# Mutations in a minibinder directed at Structural protein 3

The target was Structural protein 3, or possibly a single domain of it. The site on it combined an extended strand, one face of a helix and an adjoining loop. The binder was an 80-residue miniprotein. All structures and changes in binding described here were computed, and none was measured.

Target sequence: MAKNNVVKAQGTDLYFIDPDTHVVMNAGCITSLSGIDTSIDQIETTCLNETARSYVAGLATPGTATFSINTNPQDPVHIRLLELKNAGVSLDWAVGWSDGTSAPTAVLDSSGEYDFDVPADRSWLLFEGYMNSFSFEFAQNAVVTSSIGIQVSGEPVLIPKSTS

Starting binder sequence: SPKFINVVILVPEENVEGRRRVLELAKKAEGFMDLPPGDNNFYVILIKLKYEEEGKEILARLERIVEEYGLRLLHVEASN

A model of the two together, with the target as the first chain:
Amino acid sequence: MAKNNVVKAQGTDLYFIDPDTHVVMNAGCITSLSGIDTSIDQIETTCLNETARSYVAGLATPGTATFSINTNPQDPVHIRLLELKNAGVSLDWAVGWSDGTSAPTAVLDSSGEYDFDVPADRSWLLFEGYMNSFSFEFAQNAVVTSSIGIQVSGEPVLIPKSTS
Amino acid sequence: SPKFINVVILVPEENVEGRRRVLELAKKAEGFMDLPPGDNNFYVILIKLKYEEEGKEILARLERIVEEYGLRLLHVEASN
């Protein structure tokens, strides 16, 4: 018998561009985010689990962002993510906030590199960086959460959802 | 100082003995998870070891098993 589903919340998603295939991949729903500019403190994150979650993003020592995600070790995207972490590759990252559900695409820019093209119906944080940590915890039998640390290069770009 | 060593090993479905050897050591760890492959053709075994002599010894034994059975050591990282 189904329990009362209180909320089907839009999640905050972390995306990256595979540097070899140029495919946009979804690393998962973010359960927490810290270490990025205070301008994002007022954007709540939620995950698609049964409880909406939010946290206050704090300022960190320059250049490091930490993301917590629920991982599925069998998901090829998460295996690919670990491969890229261990290769030390700098990636393009996009955080899509819970104010929309659209996924971004990758487009070739004028310099011959693939960059994100983000939909206007969602707020975005774009940045470049390499993963400098990837840890996991085992919670409540078979649930895996991972903490991903990203060394950010350059300035993150915040693109608010279009109000028109 | 780190408290743990995080290890991820991929084991092909057909490598029954390799999986058995990895799981034998994983049971001595602080924690581990062995999930069925689902749509993958390999098991993903997650192992959390102590960042101390005992855990480092288990890691060294895991590395030898990975080499001996042709498994894939996808990730090794110290963590808090």

The target strand ran through Phe134, Ser135, Phe136 and Phe138. The helix presented the hydrophobic Ile79 and Leu82 alongside the polar Glu83, Lys85 and Asn86, and the loop supplied Pro73 and Gln74. The binder faced this surface with four strands and a loop. Each round applied one or two mutations to the working design, meaning the best design up to that point, and the variant was compared with it.

## Round 1: methionine in place of His75

The Met75 variant was predicted to bind about as well as the starting design and was not retained. On the binder's fourth strand, His75 had rested against target Leu82 and Lys85 while hydrogen bonding to Asn86 and the Phe134 backbone. Methionine instead made nonpolar contact with Leu82, Phe134 and Phe136, and binder Glu77 lost its hold on Phe134. The added hydrophobic contact may have roughly offset the lost hydrogen bonds.

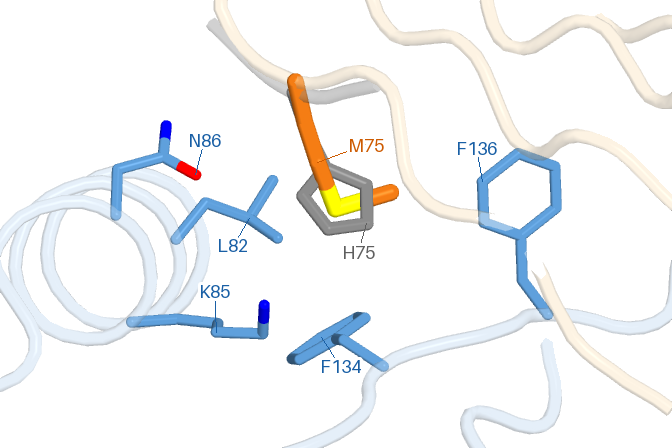
Methionine (orange) in place of binder His75 (gray), with target Leu82, Lys85, Asn86, Phe134 and Phe136 in blue. Only one of the repeated predictions is pictured each time, with dashes for its possible hydrogen bonds; only those that persist from model to model count as bonds in the text.

## Round 2: tryptophan in place of Gly31 and valine in place of Leu46

The predicted consequence of this pair was weakened binding, and it was set aside. Gly31, on the binder's second strand, had only grazed target Phe138, whereas Leu46, on the third, had nestled among target Pro73, Phe136 and Phe138. The variant could not be placed reliably on the target, so its contacts were unknown. A bulky indole might have crowded the site, or the shorter valine might have left a gap.

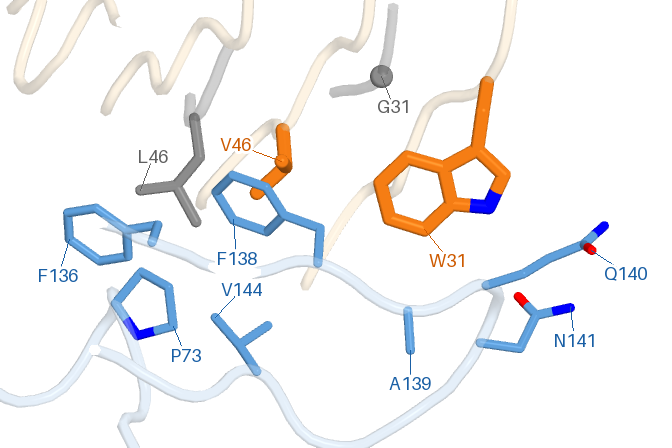
Tryptophan in place of binder Gly31 and valine in place of Leu46, with target residues including Pro73, Phe136, Phe138 and Val144.

## Round 3: valine in place of Ser79

With Val79, binding was expected to increase relative to the working design, and the mutation was carried forward. Ser79, near the end of the binder's fourth strand, had scarcely reached target Ser135, but valine settled against it. Valine favors strand conformations and offers more nonpolar surface than serine, and either property could have helped. The gain came although binder Asn6 lost contact with target Ser135, and binder Met33 with target Ala142.

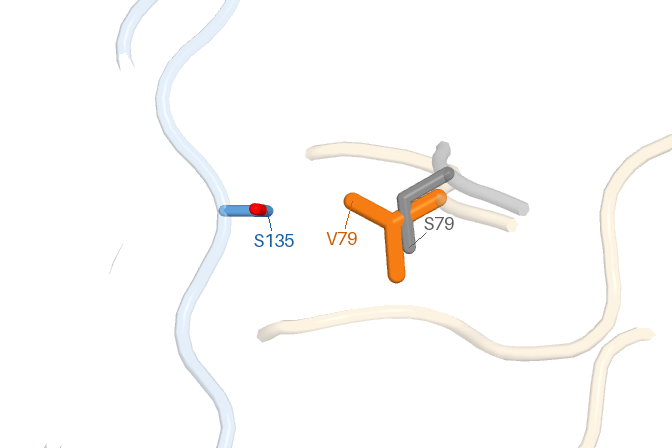
Valine in place of binder Ser79, beside target Ser135.

## Round 4: tyrosine in place of Asn6

Predicted binding went down sharply with Tyr6, which was discarded. In the working design, Asn6 on the binder's first strand lay against target Phe136 and hydrogen bonded to its backbone. No dependable bound arrangement emerged for the variant. A large aromatic ring plausibly could not fit where a short polar side chain had approached the target's main chain.

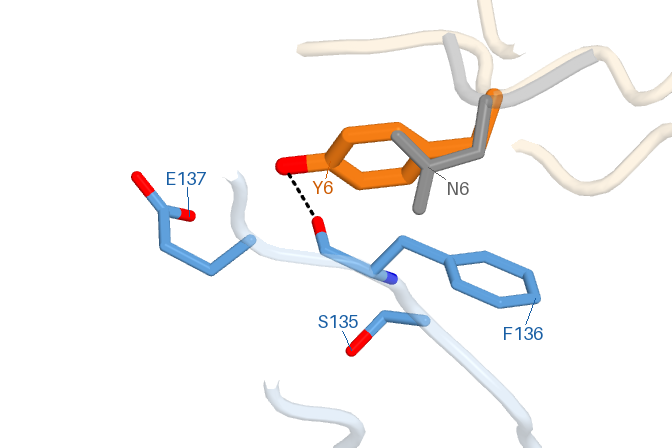
Tyrosine in place of binder Asn6, with target Ser135, Phe136 and Glu137.

## Round 5: aspartate in place of Asn6 and glutamate in place of Gly38

The computed outlook for binding was likely positive, and both mutations entered the working design. Aspartate, close to asparagine in size and shape, preserved the contact and backbone hydrogen bond with target Phe136. Glu38, in the binder's loop, only brushed target Gln74, as glycine had.

Elsewhere, binder Leu35, Asn40 and Phe42 gained hydrogen bonds to Gln74, although Leu35 stopped packing against it. Binder Lys48 lost its salt bridge to target Glu137, and binder Leu74 its contact with target Glu83. Better hydrogen bonding around Gln74 may have outweighed these losses, but neither mutation could be credited separately.

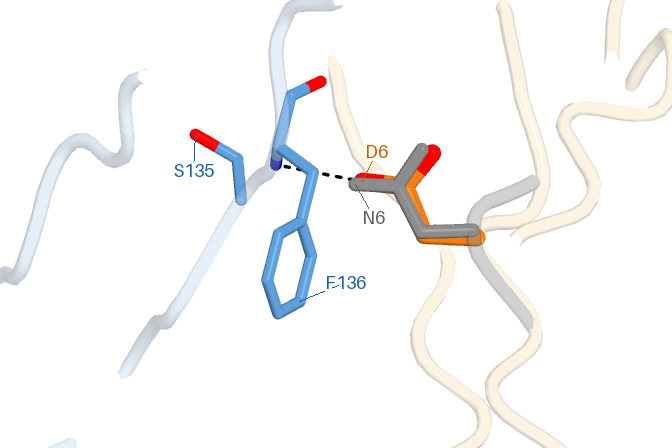
Aspartate in place of binder Asn6, with target Ser135 and Phe136.

## Round 6: alanine in place of Leu46

Ala46 put modelled binding far below that of the working design, so leucine stayed. Binder Leu46 had spanned target Pro73 and Phe138, whereas alanine reached only Phe138. Renewed packing of binder Leu35 against target Gln74 did not compensate. This single mutation suggested that leucine's length was needed to fill the hydrophobic space between the target's loop and strand, a reading also compatible with the valine-containing pair in round 2.

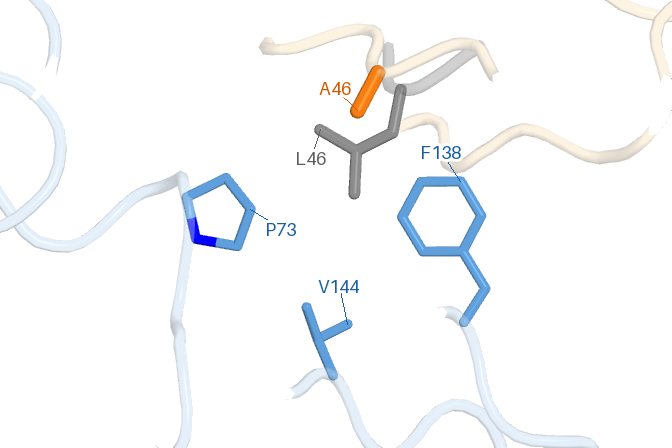
Alanine in place of binder Leu46, with target Pro73, Phe138 and Val144.

## Round 7: valine in place of Leu35 and threonine in place of Phe42

This variant was predicted to bind about as well as the working design and was not adopted. On the binder's second strand, Val35 kept leucine's contact with target Pro73 and its backbone hydrogen bond to Gln74, and also leaned against Gln74. On the third strand, Thr42 kept a backbone hydrogen bond to Gln74 but lacked the ring that had covered target Ile79.

Binder Val8 and Met33 picked up target Leu82 and Ala142, respectively, and binder Glu38 hydrogen bonded to target Asn72. Meanwhile, binder Asn40 released the Gln74 backbone and binder Lys48 left target Phe138. These gains and losses may have cancelled.

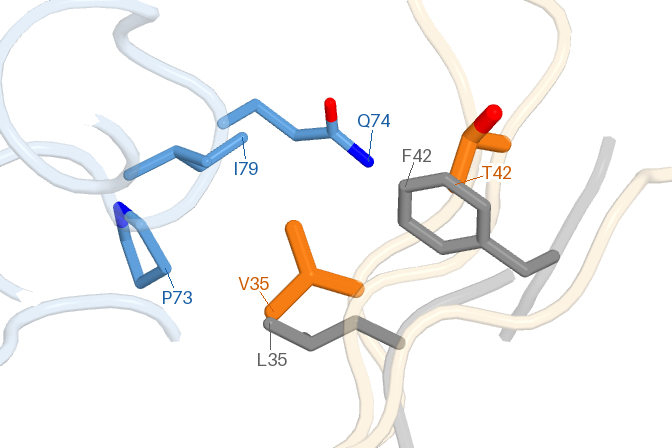
Valine in place of binder Leu35 and threonine in place of Phe42, with target Pro73, Gln74 and Ile79.

## Round 8: glutamate in place of Phe32 and glutamine in place of Pro36

The computed consequence was greatly weakened binding, and neither mutation was kept. The mutated residues' own contacts hardly changed: position 32, on the binder's second strand, remained at the fringe of target Phe138, and loop position 36 retained its backbone hydrogen bond to target Gln74. However, binder Leu35 and Asn40 lost their hydrogen bonds to Gln74, while binder Leu74 regained contact with target Glu83. Removing the rigid proline may have loosened the loop, or the new charge may have unsettled the strand.

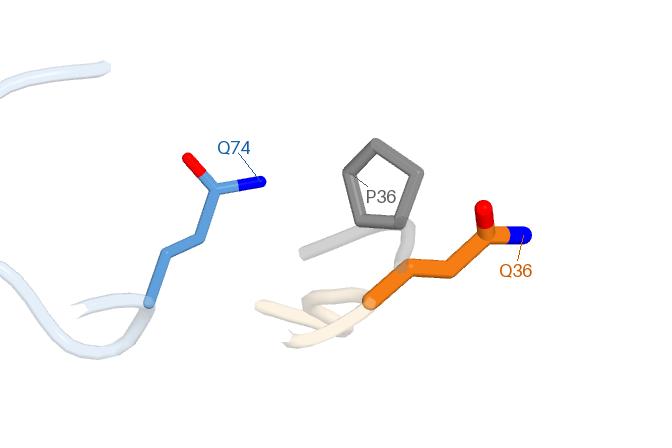
Glutamine in place of binder Pro36, beside target Gln74.

## Round 9: glutamine in place of Gly31 and valine in place of Leu35

With these mutations, binding was expected to rise above that of the working design, and both were carried forward. Binder Gln31 lay against target Phe138, which glycine had hardly reached. Binder Val35 reproduced leucine's contact with target Pro73 and its backbone hydrogen bond to Gln74. Covering the aromatic ring was a plausible source of the gain, but both new residues also suit a strand better than their predecessors, and neither was tested alone.

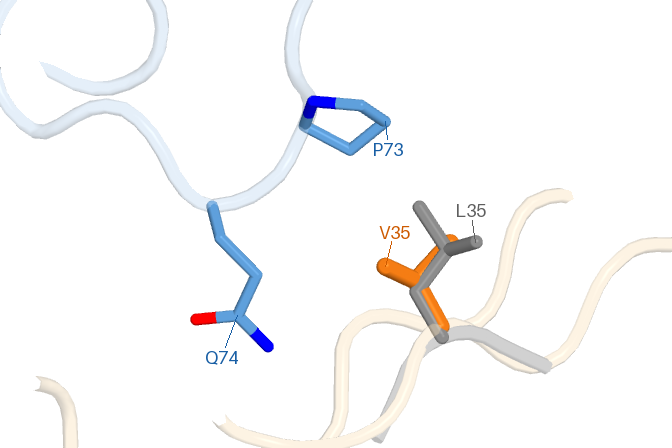
Valine in place of binder Leu35, with target Pro73 and Gln74.

## Round 10: phenylalanine in place of Arg72 and tyrosine in place of Leu74

Predicted binding fell steeply with this fourth-strand pair, which was dropped. Binder Arg72 had lain along target Glu83 and formed a salt bridge with it, whereas phenylalanine found no lasting partner. Binder Tyr74 retained leucine's contacts with target Ile79 and Leu82 and its backbone hydrogen bond to Asn86, and added a hydrogen bond to the Ile79 backbone. The lost charge pairing was the most visible cost, although tyrosine's bulk against the helix may also have contributed.

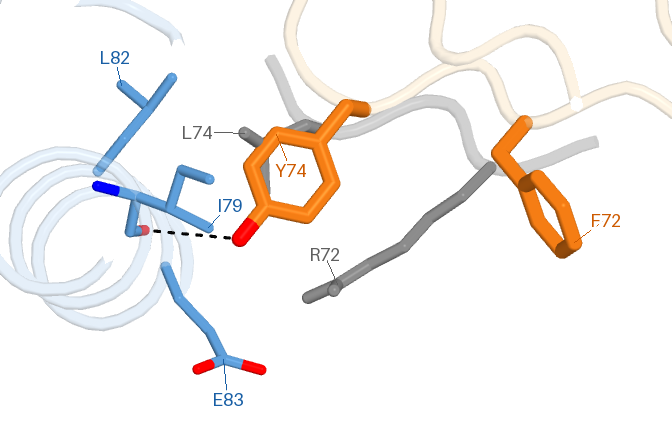
Phenylalanine in place of binder Arg72 and tyrosine in place of Leu74, with target Ile79, Leu82 and Glu83.

## Round 11: lysine in place of Glu54

The modelled outlook for binding was likely neutral, and the working design kept glutamate. Position 54 sat on the binder's second helix, where neither side chain made sustained contact with the target. Reversing a charge outside the interface presumably left the important interactions undisturbed.

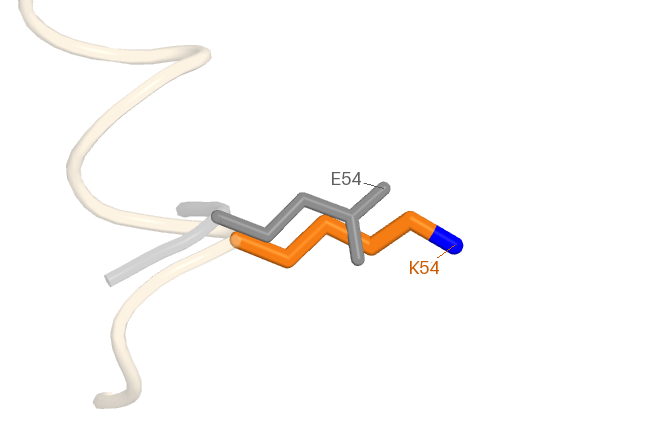
Lysine in place of binder Glu54, with no target residue near enough to be shown.

## Round 12: glutamine in place of Pro37 and tryptophan in place of Leu74

This pair left predicted binding far below that of the working design and was rejected. Pro37, in the binder's loop, had made only glancing contact with target Gln74, while binder Leu74 had fitted against target Ile79 and Leu82. The variant's position on the target was too uncertain for contacts to be assigned. Tryptophan may have been too large for the helix face, and losing proline may have made the loop more flexible.

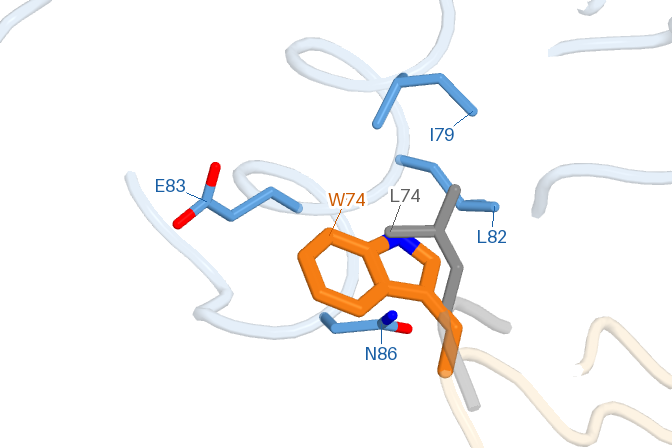
Tryptophan in place of binder Leu74, with target Ile79, Leu82, Glu83 and Asn86.

## Round 13: phenylalanine in place of Gln31 and methionine in place of Val44

The variant was predicted to bind much more weakly than the working design and was not retained. Binder Phe31 met target Phe138, as glutamine had. On the binder's third strand, Val44 had touched target Pro73 and Gln74, whereas the longer methionine touched Pro73 and Ile79. Binder Asn40 lost its hydrogen bond to the Gln74 backbone, but binder Asp6, Val35 and Glu38 gained interactions with target Phe136, Gln74 and Asn72, respectively. The fit around the target loop may have suffered, though the contacts did not explain so large a decline.

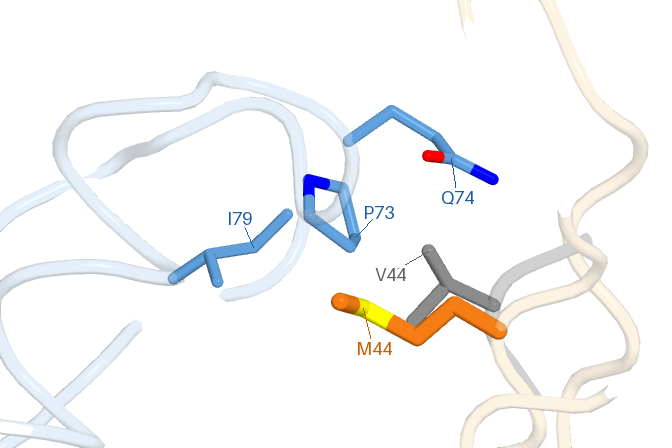
Methionine in place of binder Val44, with target Pro73, Gln74 and Ile79.

## Round 14: leucine in place of Gln31 and arginine in place of Leu74

The expected consequence was much weaker binding, so the working design was unchanged. Binder Leu31 maintained contact with target Phe138. Binder Arg74 kept the contact with target Leu82 and the backbone hydrogen bond to Asn86, but exchanged Ile79 for Glu83, against which binder Arg72 no longer packed. A charged side chain was probably a poor match for this hydrophobic patch. Every replacement of Leu74 had accompanied a large predicted loss, though always alongside a second mutation.

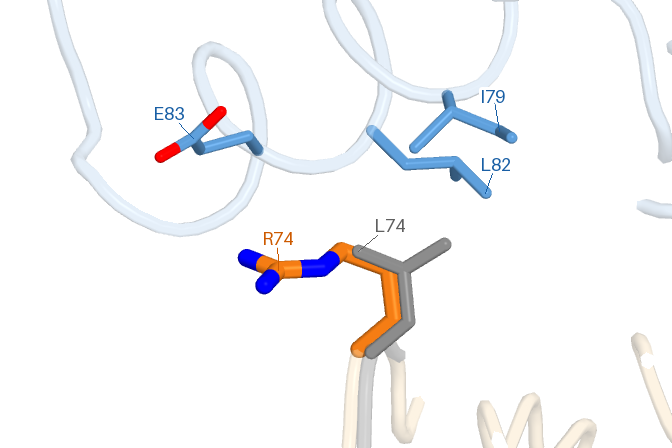
Arginine in place of binder Leu74, with target Ile79, Leu82 and Glu83.

## Round 15: leucine in place of Phe32

With Leu32, binding was expected to stay level with the working design, and the mutation was not taken up. Both binder side chains merely skirted target Phe138, so an aromatic ring appeared dispensable here. The loss in round 8 was therefore more plausibly due to the introduced glutamate or the replaced proline than to the missing ring.

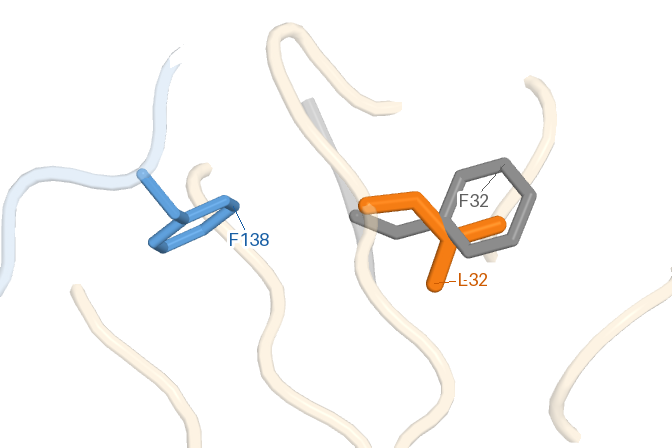
Leucine in place of binder Phe32, near target Phe138.

## The final design

The best design overall came from round 9. It carried aspartate in place of Asn6, glutamine in place of Gly31, valine in place of Leu35, glutamate in place of Gly38 and valine in place of Ser79. It was predicted to bind far better than the starting design, and its interface was modelled with confidence.

Final binder sequence: SPKFIDVVILVPEENVEGRRRVLELAKKAEQFMDVPPEDNNFYVILIKLKYEEEGKEILARLERIVEEYGLRLLHVEAVN

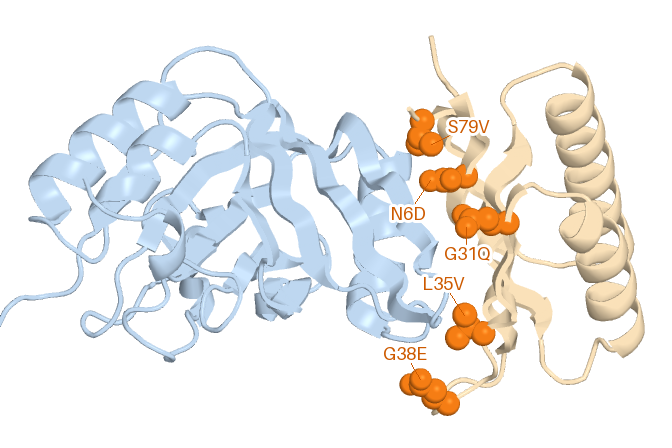
The whole final complex, with the target in pale blue, the binder in pale orange and the side chains that differ from the start as orange spheres.

## What the target wants from a binder

Along the target strand, the predictions favored leucine at binder position 46, long enough to reach target Pro73, Phe138 and Val144. They also favored a short polar residue at 6 beside the Phe136 backbone, and valine at 79 against Ser135. Single mutations supported each of these preferences. Glutamine at 31, covering Phe138, was favored as part of a pair.

At the target helix and loop, the evidence came mostly from paired mutations. The preferred binder kept Leu74 against target Ile79 and Leu82, and the positive Arg72 opposite Glu83. It placed compact valines at 35 and 44 against target Pro73, while its loop, carrying Pro36, Pro37, Glu38 and Asn40, lay along target Gln74 and hydrogen bonded to it.

The predictions argued against shortening binder Leu46 or putting a large aromatic residue at position 6. With less certainty about the individual cause, they disfavored bulky aromatic or charged residues at 74, loss of Arg72, a longer side chain at 44 and replacement of the loop prolines. Methionine at 75, lysine at 54 and leucine at 32 were tolerated but offered no predicted gain.